The target is a gp53-like domain-containing protein from Enterobacteriaceae.

Target sequence: MSFFSSNMSTNGYSKLPGGLIIQWGWFAVDTTNGVVSNKYVNLPIAMPTALLSVIAMFSTQDPSVRYVGFNTALTSRSQVNFTYVTPTTNSIFFIVMGC

Starting binder sequence: GRIFDVNVNALLTDDGLVINHSFRMDVPLSPEEFTEKMIKVMKKYAPKFLKILKMKPSKKRRKEMKKVQKEMYKDMMKELKQ

Structure prediction before any mutation:
Amino acid sequence: MSFFSSNMSTNGYSKLPGGLIIQWGWFAVDTTNGVVSNKYVNLPIAMPTALLSVIAMFSTQDPSVRYVGFNTALTSRSQVNFTYVTPTTNSIFFIVMGC
Amino acid sequence: GRIFDVNVNALLTDDGLVINHSFRMDVPLSPEEFTEKMIKVMKKYAPKFLKILKMKPSKKRRKEMKKVQKEMYKDMMKELKQ
């Protein structure tokens, strides 16, 4: 995919035919000490109409005690509220789809 | 392998639809390969999503959106197992 040749360290988006938009990025998180934490993360651009899907993952080779989700009540077309647990500092990578 | 946490919600801002669905898979893929496979499936379902978004906000629209999202995530899981 050509938009990944620019690298995954750069937050970005791609507008697809028919008005679908895919956006991606990453952000750093600190240890949560066994408690769920949250962070507001701005999307590269606001979705004009709807945020349809959020995919998230930790950048790790040892995911056994790491969990990531998002809080839909605190998430909008321009900003995702990610929720997570991690025993160390780490990075979360996300992909969103919308229009 | 790398384990991916996939959490799914849809926000249709004009009718407030939210569906939670998640799965966790240990797959031997780089973040780039994982992302490429997810986008491939998203592109396959894009026409269905765009058609549903032309409908007036309604219970029927929410039900159709839920159905298409579920189908898409089944295909995502299938794509990752290849």
């Amino acid at each position: 995919m050509s938009f990944f040749s620019s690298n995954m360290s750069t937050n970005g988006y791609s507008k697809l035919p028919g008005g679908l938009i895919i956006q991606w990025g990453w952000f750093a998180v600190d240890t949560t000490n066994g408690v769920v934490s949250n962070k507001y993360v701005n999307l590269p651009i606001a979705m004009p109409t709807a945020l349809l899907s959020v995919i998230a993952m930790f950048s790790t080779q040892d995911p056994s005690v790491r969990y990531v989700g998002f809080n839909t009540a605190l998430t909008s077309r321009s900003q995702v509220n990610f929720t997570y647990v991690t025993p160390t500092t780490n990075s979360i990578f996300f992909i969103v789809m919308g229009c | 392998g790398r384990i991916f946490d996939v959490n799914v919600n849809a926000l249709l801002t004009d009718d407030g639809l939210v569906i939670n669905h998640s799965f966790r898979m240990d797959v031997p893929l780089s973040p780039e390969e994982f992302t490429e496979k997810m986008i491939k499936v998203m592109k396959k379902y894009a026409p269905k999503f765009l058609k549903i978004l032309k409908m007036k906000p309604s219970k029927k629209r929410r039900k159709e959106m839920k159905k298409v999202q579920k189908e898409m995530y089944k295909d995502m899981m299938k794509e990752l197992k290849q």

All structures and effects described here are computed, not measured.

The first candidate combines R2K, I3V, L53R and M76Y. Binder Arg2 grazes target Thr60 and Gln61, Ile3 meets target Pro63, Leu53 target Leu52 and Cys99, and Met76 target Ile55. Modelled with the target, this variant is seemingly a weaker binder. It has no reliable pose. Arginine may suit the nonpolar patch at Leu52 poorly, but no edit is isolated.

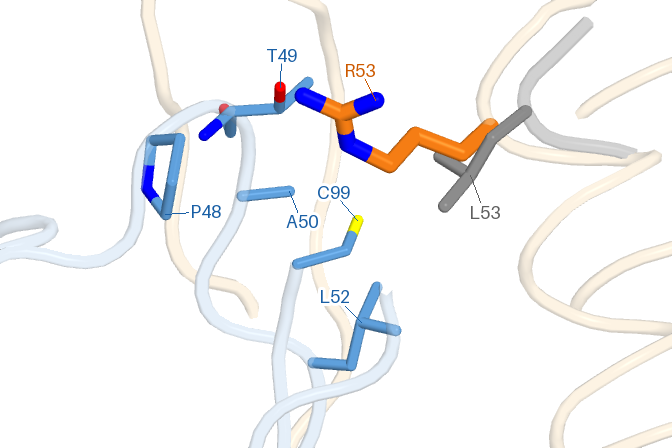
L53R overlaid on the earlier pose near target Leu52 and Cys99, with the old side chain gray, the new orange and target residues blue. Dashes in these pictures mark polar contacts in a single prediction; the text goes by what most predictions agree on, which may be fewer bonds.

N9S shortens a first-strand residue that pairs with the backbone of target Ser53 and touches Phe70 and Thr72. The interface is predicted to become neither stronger nor weaker. Serine pairs with target Val54 and still reaches Phe70, so the amide seems dispensable.

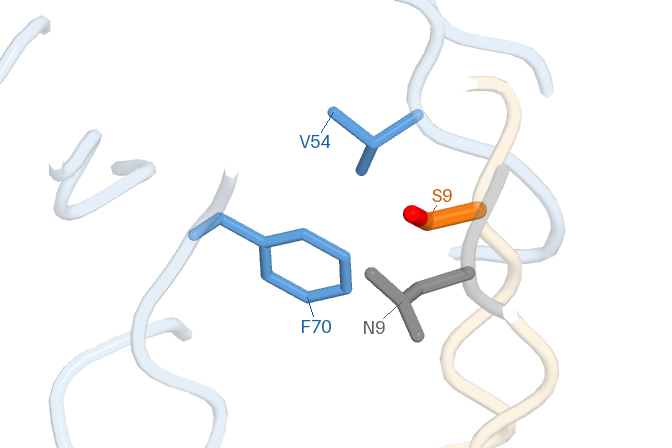
N9S by target Val54 and Phe70, with the old binder overlaid on the new pose.

Next come L12M, V18T, M72F and M76E. Binder Leu12 skims target Ala50 to Leu52, while Val18, Met72 and Met76 touch target Thr72, Met97 and Ile55, respectively. Introducing these edits leaves predicted affinity about the same. All four new residues make little or no contact, suggesting these positions are peripheral, though new contacts elsewhere may compensate.

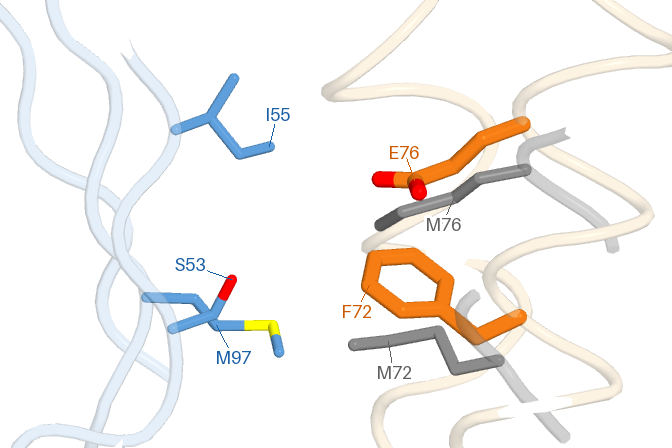
M72F and M76E near target Ser53, Ile55 and Met97.

Another candidate joins R24S, F34Y, M42Y and L50V. Binder Arg24 contacts target Arg66 and Tyr67. In the first helix, Phe34 touches target Ile55 and Met57, Met42 target Ile22, Ile55, Ile95 and Met97, and Leu50 target Gly18. The set is worth a look because it impairs predicted binding. No dependable pose emerges. Tyrosine might crowd the hydrophobic site around binder position 42, though any of the edits could be responsible.

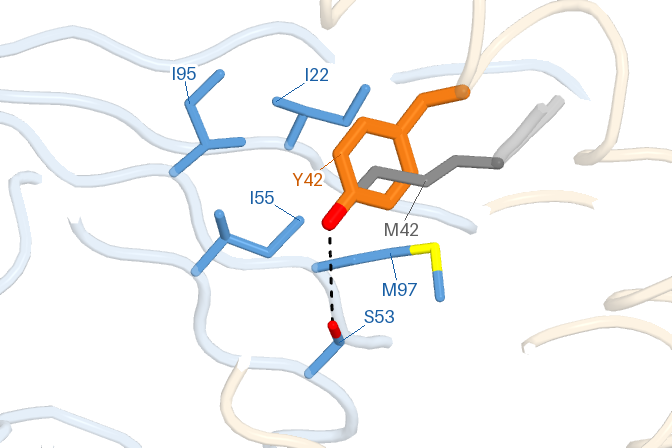
M42Y among target Ile22, Ile55, Ile95 and Met97.

T35M replaces a helix threonine resting on target Phe4, Phe93 and Ile95. Against the best design so far, still the starting sequence, the predicted outcome is a wash. Methionine reaches target Met8, Phe93, Phe94 and Ile95 but leaves Phe4, perhaps an even trade.

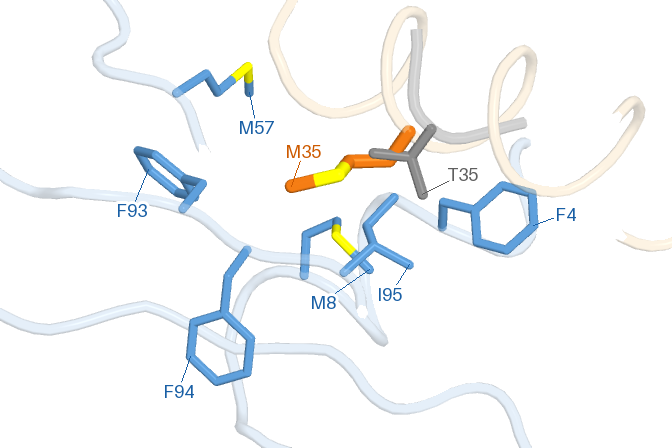
T35M near target Met8, Phe93, Phe94 and Ile95.

P31Y alters a helix proline that touches target Met8. The modelled variant is seemingly no different as a binder. Tyrosine lies against target Trp26, Met57 and Ser59 and hydrogen-bonds to Ser59, yet these contacts bring no evident benefit.

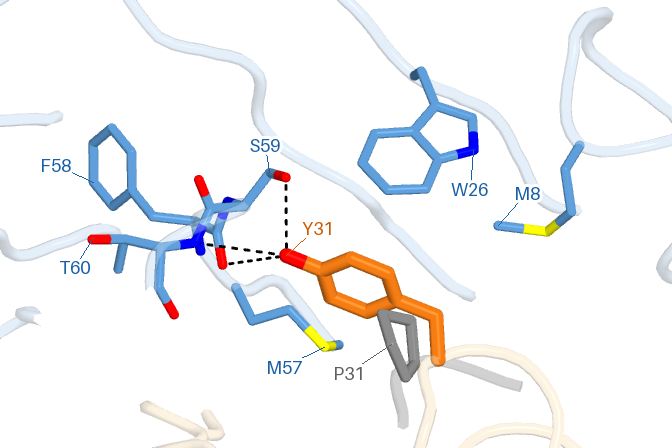
P31Y near target Trp26, Met57 and Ser59.

T13K changes a loop residue in contact with target Arg77. Under this edit, the interface is expected to become stronger, and it is carried forward. Lysine hydrogen-bonds to the backbone of target Thr72 and Thr75, where its long amine-tipped chain plausibly suits exposed carbonyls. Binder Arg2, Ile3 and Phe4 also gain contacts with target Ser59 and Thr60.

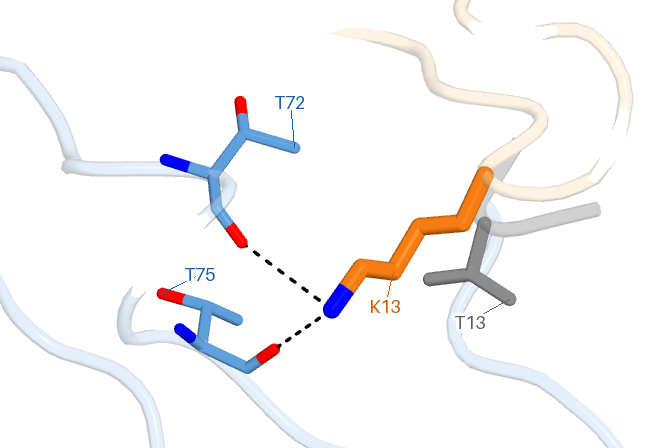
T13K by target Thr72 and Thr75, with the old binder overlaid on the new pose.

F4Q removes a binder ring that now rests on target Ser59. Introducing it lowers predicted affinity. Glutamine only brushes target Met57 and Phe58, and binder Ile3 and Asp5 lose their backbone pairing with target Thr60 and Phe58. The ring probably holds this end of the strand in place.

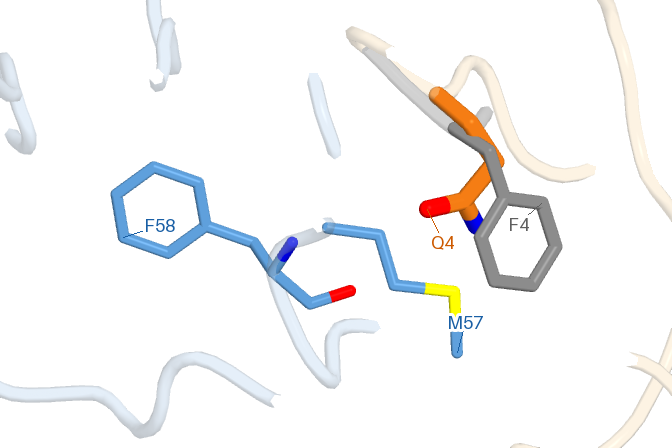
F4Q by target Met57 and Phe58, with the old binder overlaid on the new pose.

T35M returns with binder Lys13 present, where Thr35 touches target Phe4, Met8 and Ile95. It is notable for greatly improving predicted binding, and it is kept. Methionine contacts target Met57, Phe93 and Ile95, and binder Phe4 also gains Met57. The flexible nonpolar chain may complete a hydrophobic cluster, which would explain why it brought no gain earlier, when it missed Met57.

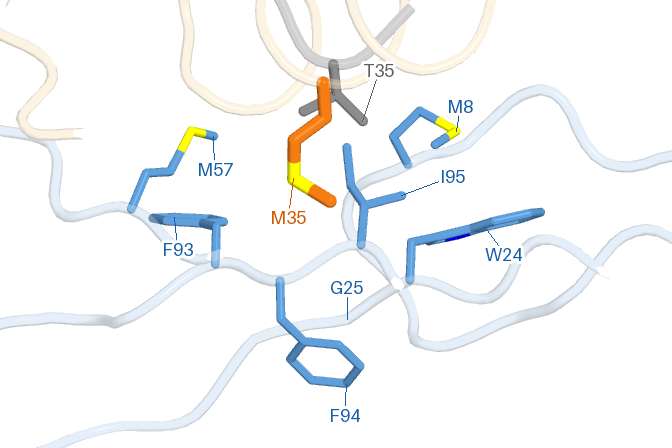
T35M among target Met57, Phe93 and Ile95.

N7T edits a strand asparagine that pairs with target Ala56 and both touches Val68 and hydrogen-bonds to its backbone. Relative to the best design so far, the predicted outcome is a large loss. Threonine keeps both hydrogen bonds and gives up only the packing against Val68, which hardly explains so large an effect.

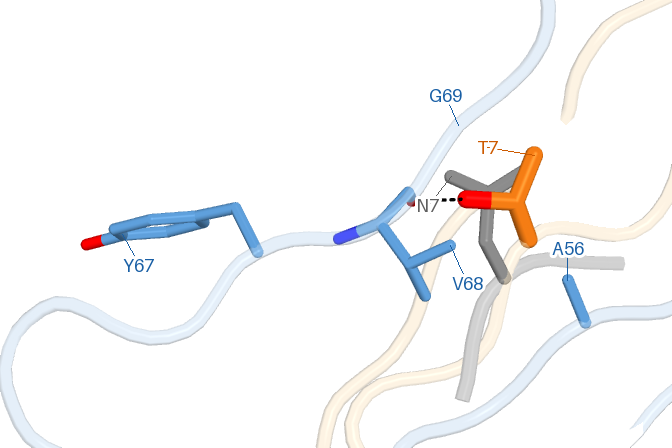
N7T near target Ala56 and Val68.

H21E, M35V, F49Q and L50V arrive together. Binder His21 has no lasting contact, Met35 sits on target Met57, Phe93 and Ile95, Phe49 on target Met97, and Leu50 on target Gly18 and Leu20. The modelled variant is seemingly a much weaker binder. The pose moves and the start of the strand unpairs. Binder Val35 reaches only target Phe4 and Ile95, Gln49 moves to target Leu52, and Val50 barely reaches Gly18. Reduced hydrophobic packing is a likely cause, though no single edit can be blamed.

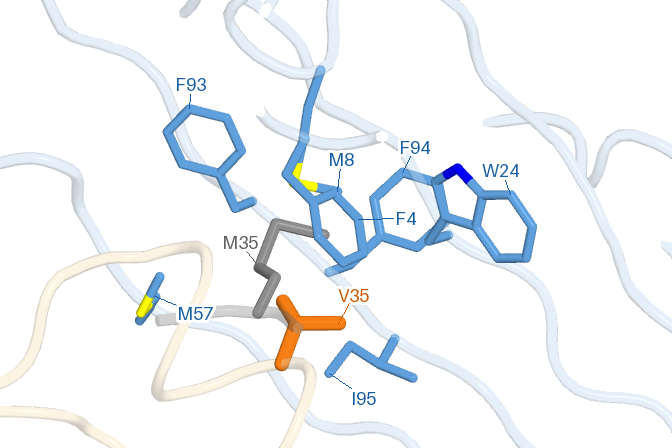
M35V near target Phe4, Met57, Phe93 and Ile95.

M38A trims a helix methionine lying on target Ile55. The interface is predicted to become much weaker. Alanine just grazes target Ile95, probably leaving a gap over the hydrophobic sheet.

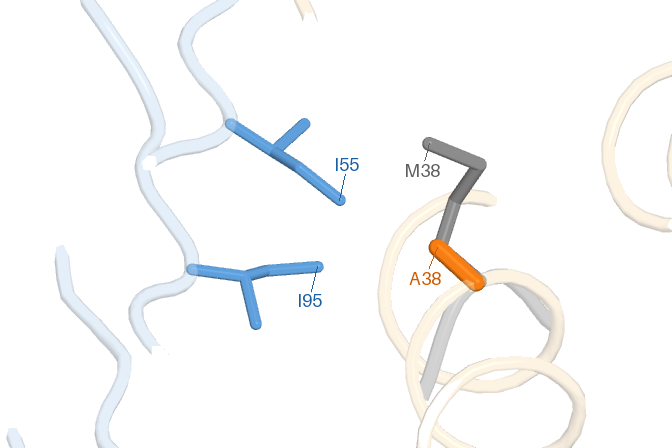
M38A near target Ile55 and Ile95.

P31W replaces the binder proline, now touching target Phe93. Introducing it sharply lowers predicted affinity. Tryptophan contacts target Met57, Phe93, Phe94 and Ile95, but binder residues 3 to 5 lose their hold on target Phe58 to Thr60. Tyrosine was tolerated before Lys13 and Met35 arrived, so the larger ring, or a now fuller site, may displace the strand.

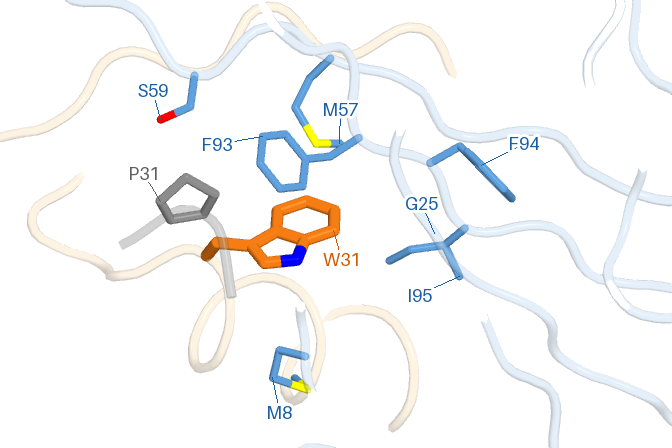
P31W near target Met57, Phe93, Phe94 and Ile95.

G1P changes the binder's first residue, which skims target Gln61. The edit merits a look because it impairs predicted binding. Proline makes no stable contact, and binder Asn7 stops packing against target Val68. The contacts offer no clear cause.

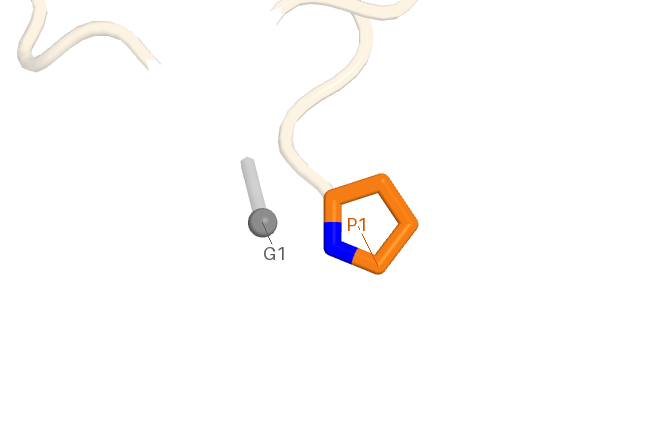
G1P, with no target residue close enough to be drawn.

N9S is tried again, where binder Asn9 now hydrogen-bonds to target Ser53 and Val54 and touches Phe70. Against the best design so far, the predicted outcome is a gain, and the edit is kept. Serine retains the backbone bonds and Phe70, while binder Arg2 gains a bond to the backbone of target Ser59. A small side chain may let the strand settle, though the earlier neutral result suggests this depends on context.

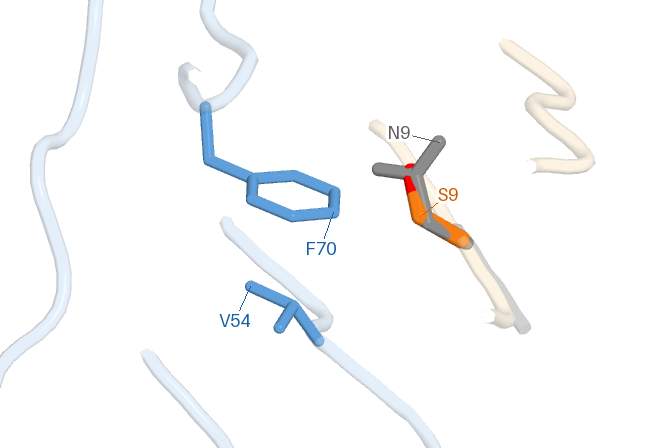
N9S near target Val54 and Phe70.

The next candidate combines N7T, M38L, K43E and L53Y. Binder Asn7 contacts target Ala56, Val68 and Gly69, Met38 target Ile55, Lys43 target Leu16, and Leu53 target Leu52 and Cys99. The modelled variant is seemingly a stronger binder, and all four edits are carried forward. Binder Thr7 hydrogen-bonds to the backbone of target Val68, Leu38 meets target Ile95, and Glu43 target Ile22. Binder Tyr53 adds target Thr49 and Ala50 to the leucine's contacts. Broader packing may help, but credit cannot be assigned, and N7T alone was unfavorable on an earlier design.

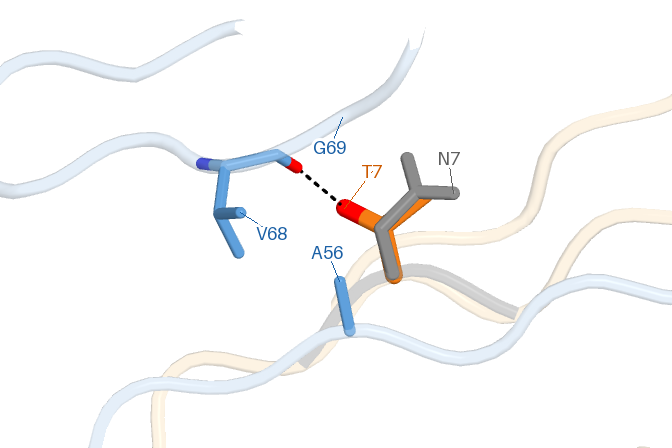
N7T near target Ala56, Val68 and Gly69.

V6M, S9Y, R24S and P47A follow. Binder Val6 touches target Met57, Ser9 target Ser53, Val54 and Phe70, and Pro47 target Leu20. Binder Arg24 hydrogen-bonds to the backbone of target Pro63 and Ser64, despite the like charge of Arg66 nearby. Under these edits, the interface is predicted to become weaker. Binder Met6 adds target Ile55 and Tyr9 adds target Gly69, but Ser24 detaches and Ala47 scarcely reaches Leu20. Those losses may outweigh the additions, though none is isolated.

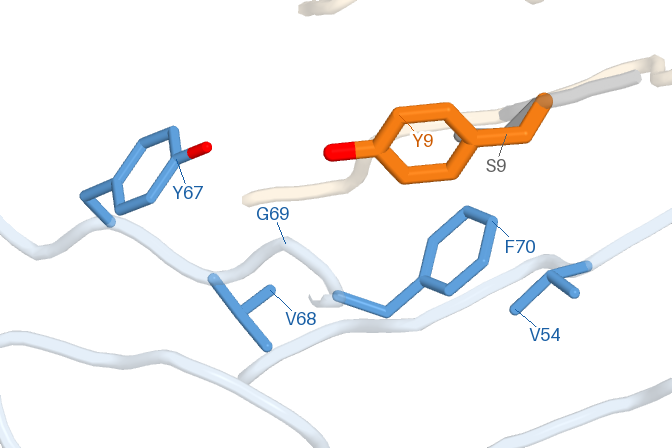
S9Y near target Val54, Gly69 and Phe70.

The best design overall carries N7T, N9S, T13K, T35M, M38L, K43E and L53Y. It has a confidently modelled interface and is predicted to bind far better than the start.

Final binder sequence: GRIFDVTVSALLKDDGLVINHSFRMDVPLSPEEFMEKLIKVMEKYAPKFLKIYKMKPSKKRRKEMKKVQKEMYKDMMKELKQ

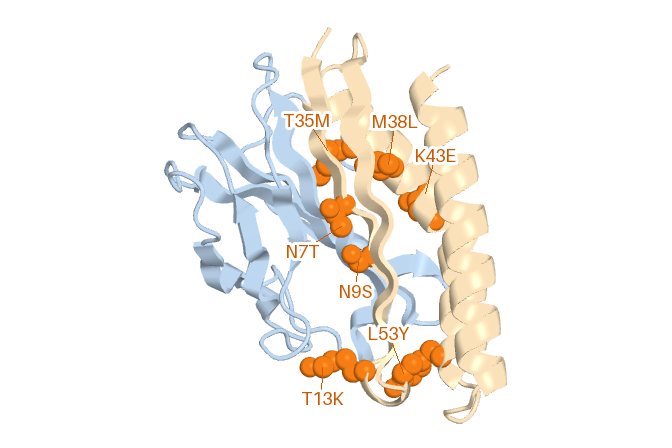
The final complex, with the target pale blue, the binder pale orange and side chains that differ from the start as orange spheres.

The predictions favor a binder strand paired along target Leu52 to Thr60, plus a helix covering the hydrophobic surface around target Ile22, Ile55, Met57, Phe93, Ile95 and Met97. Along the binder strand and its loop, they favor an aromatic ring at position 4, a small residue at 9 and lysine at 13 to reach the target backbone. In the helix, they favor methionine at 35 once Lys13 is present, and a sizeable nonpolar chain at 38. Binder Arg24, Met42, Phe49, Leu50 and Tyr53 also look worth keeping, although that evidence comes from combined edits.

The predictions disfavor proline at binder position 1, glutamine at 4, tryptophan at 31 and alanine at 38. Extra contacts appear to be of little use if the strand unpairs, and an edit that is neutral in one design may help in another.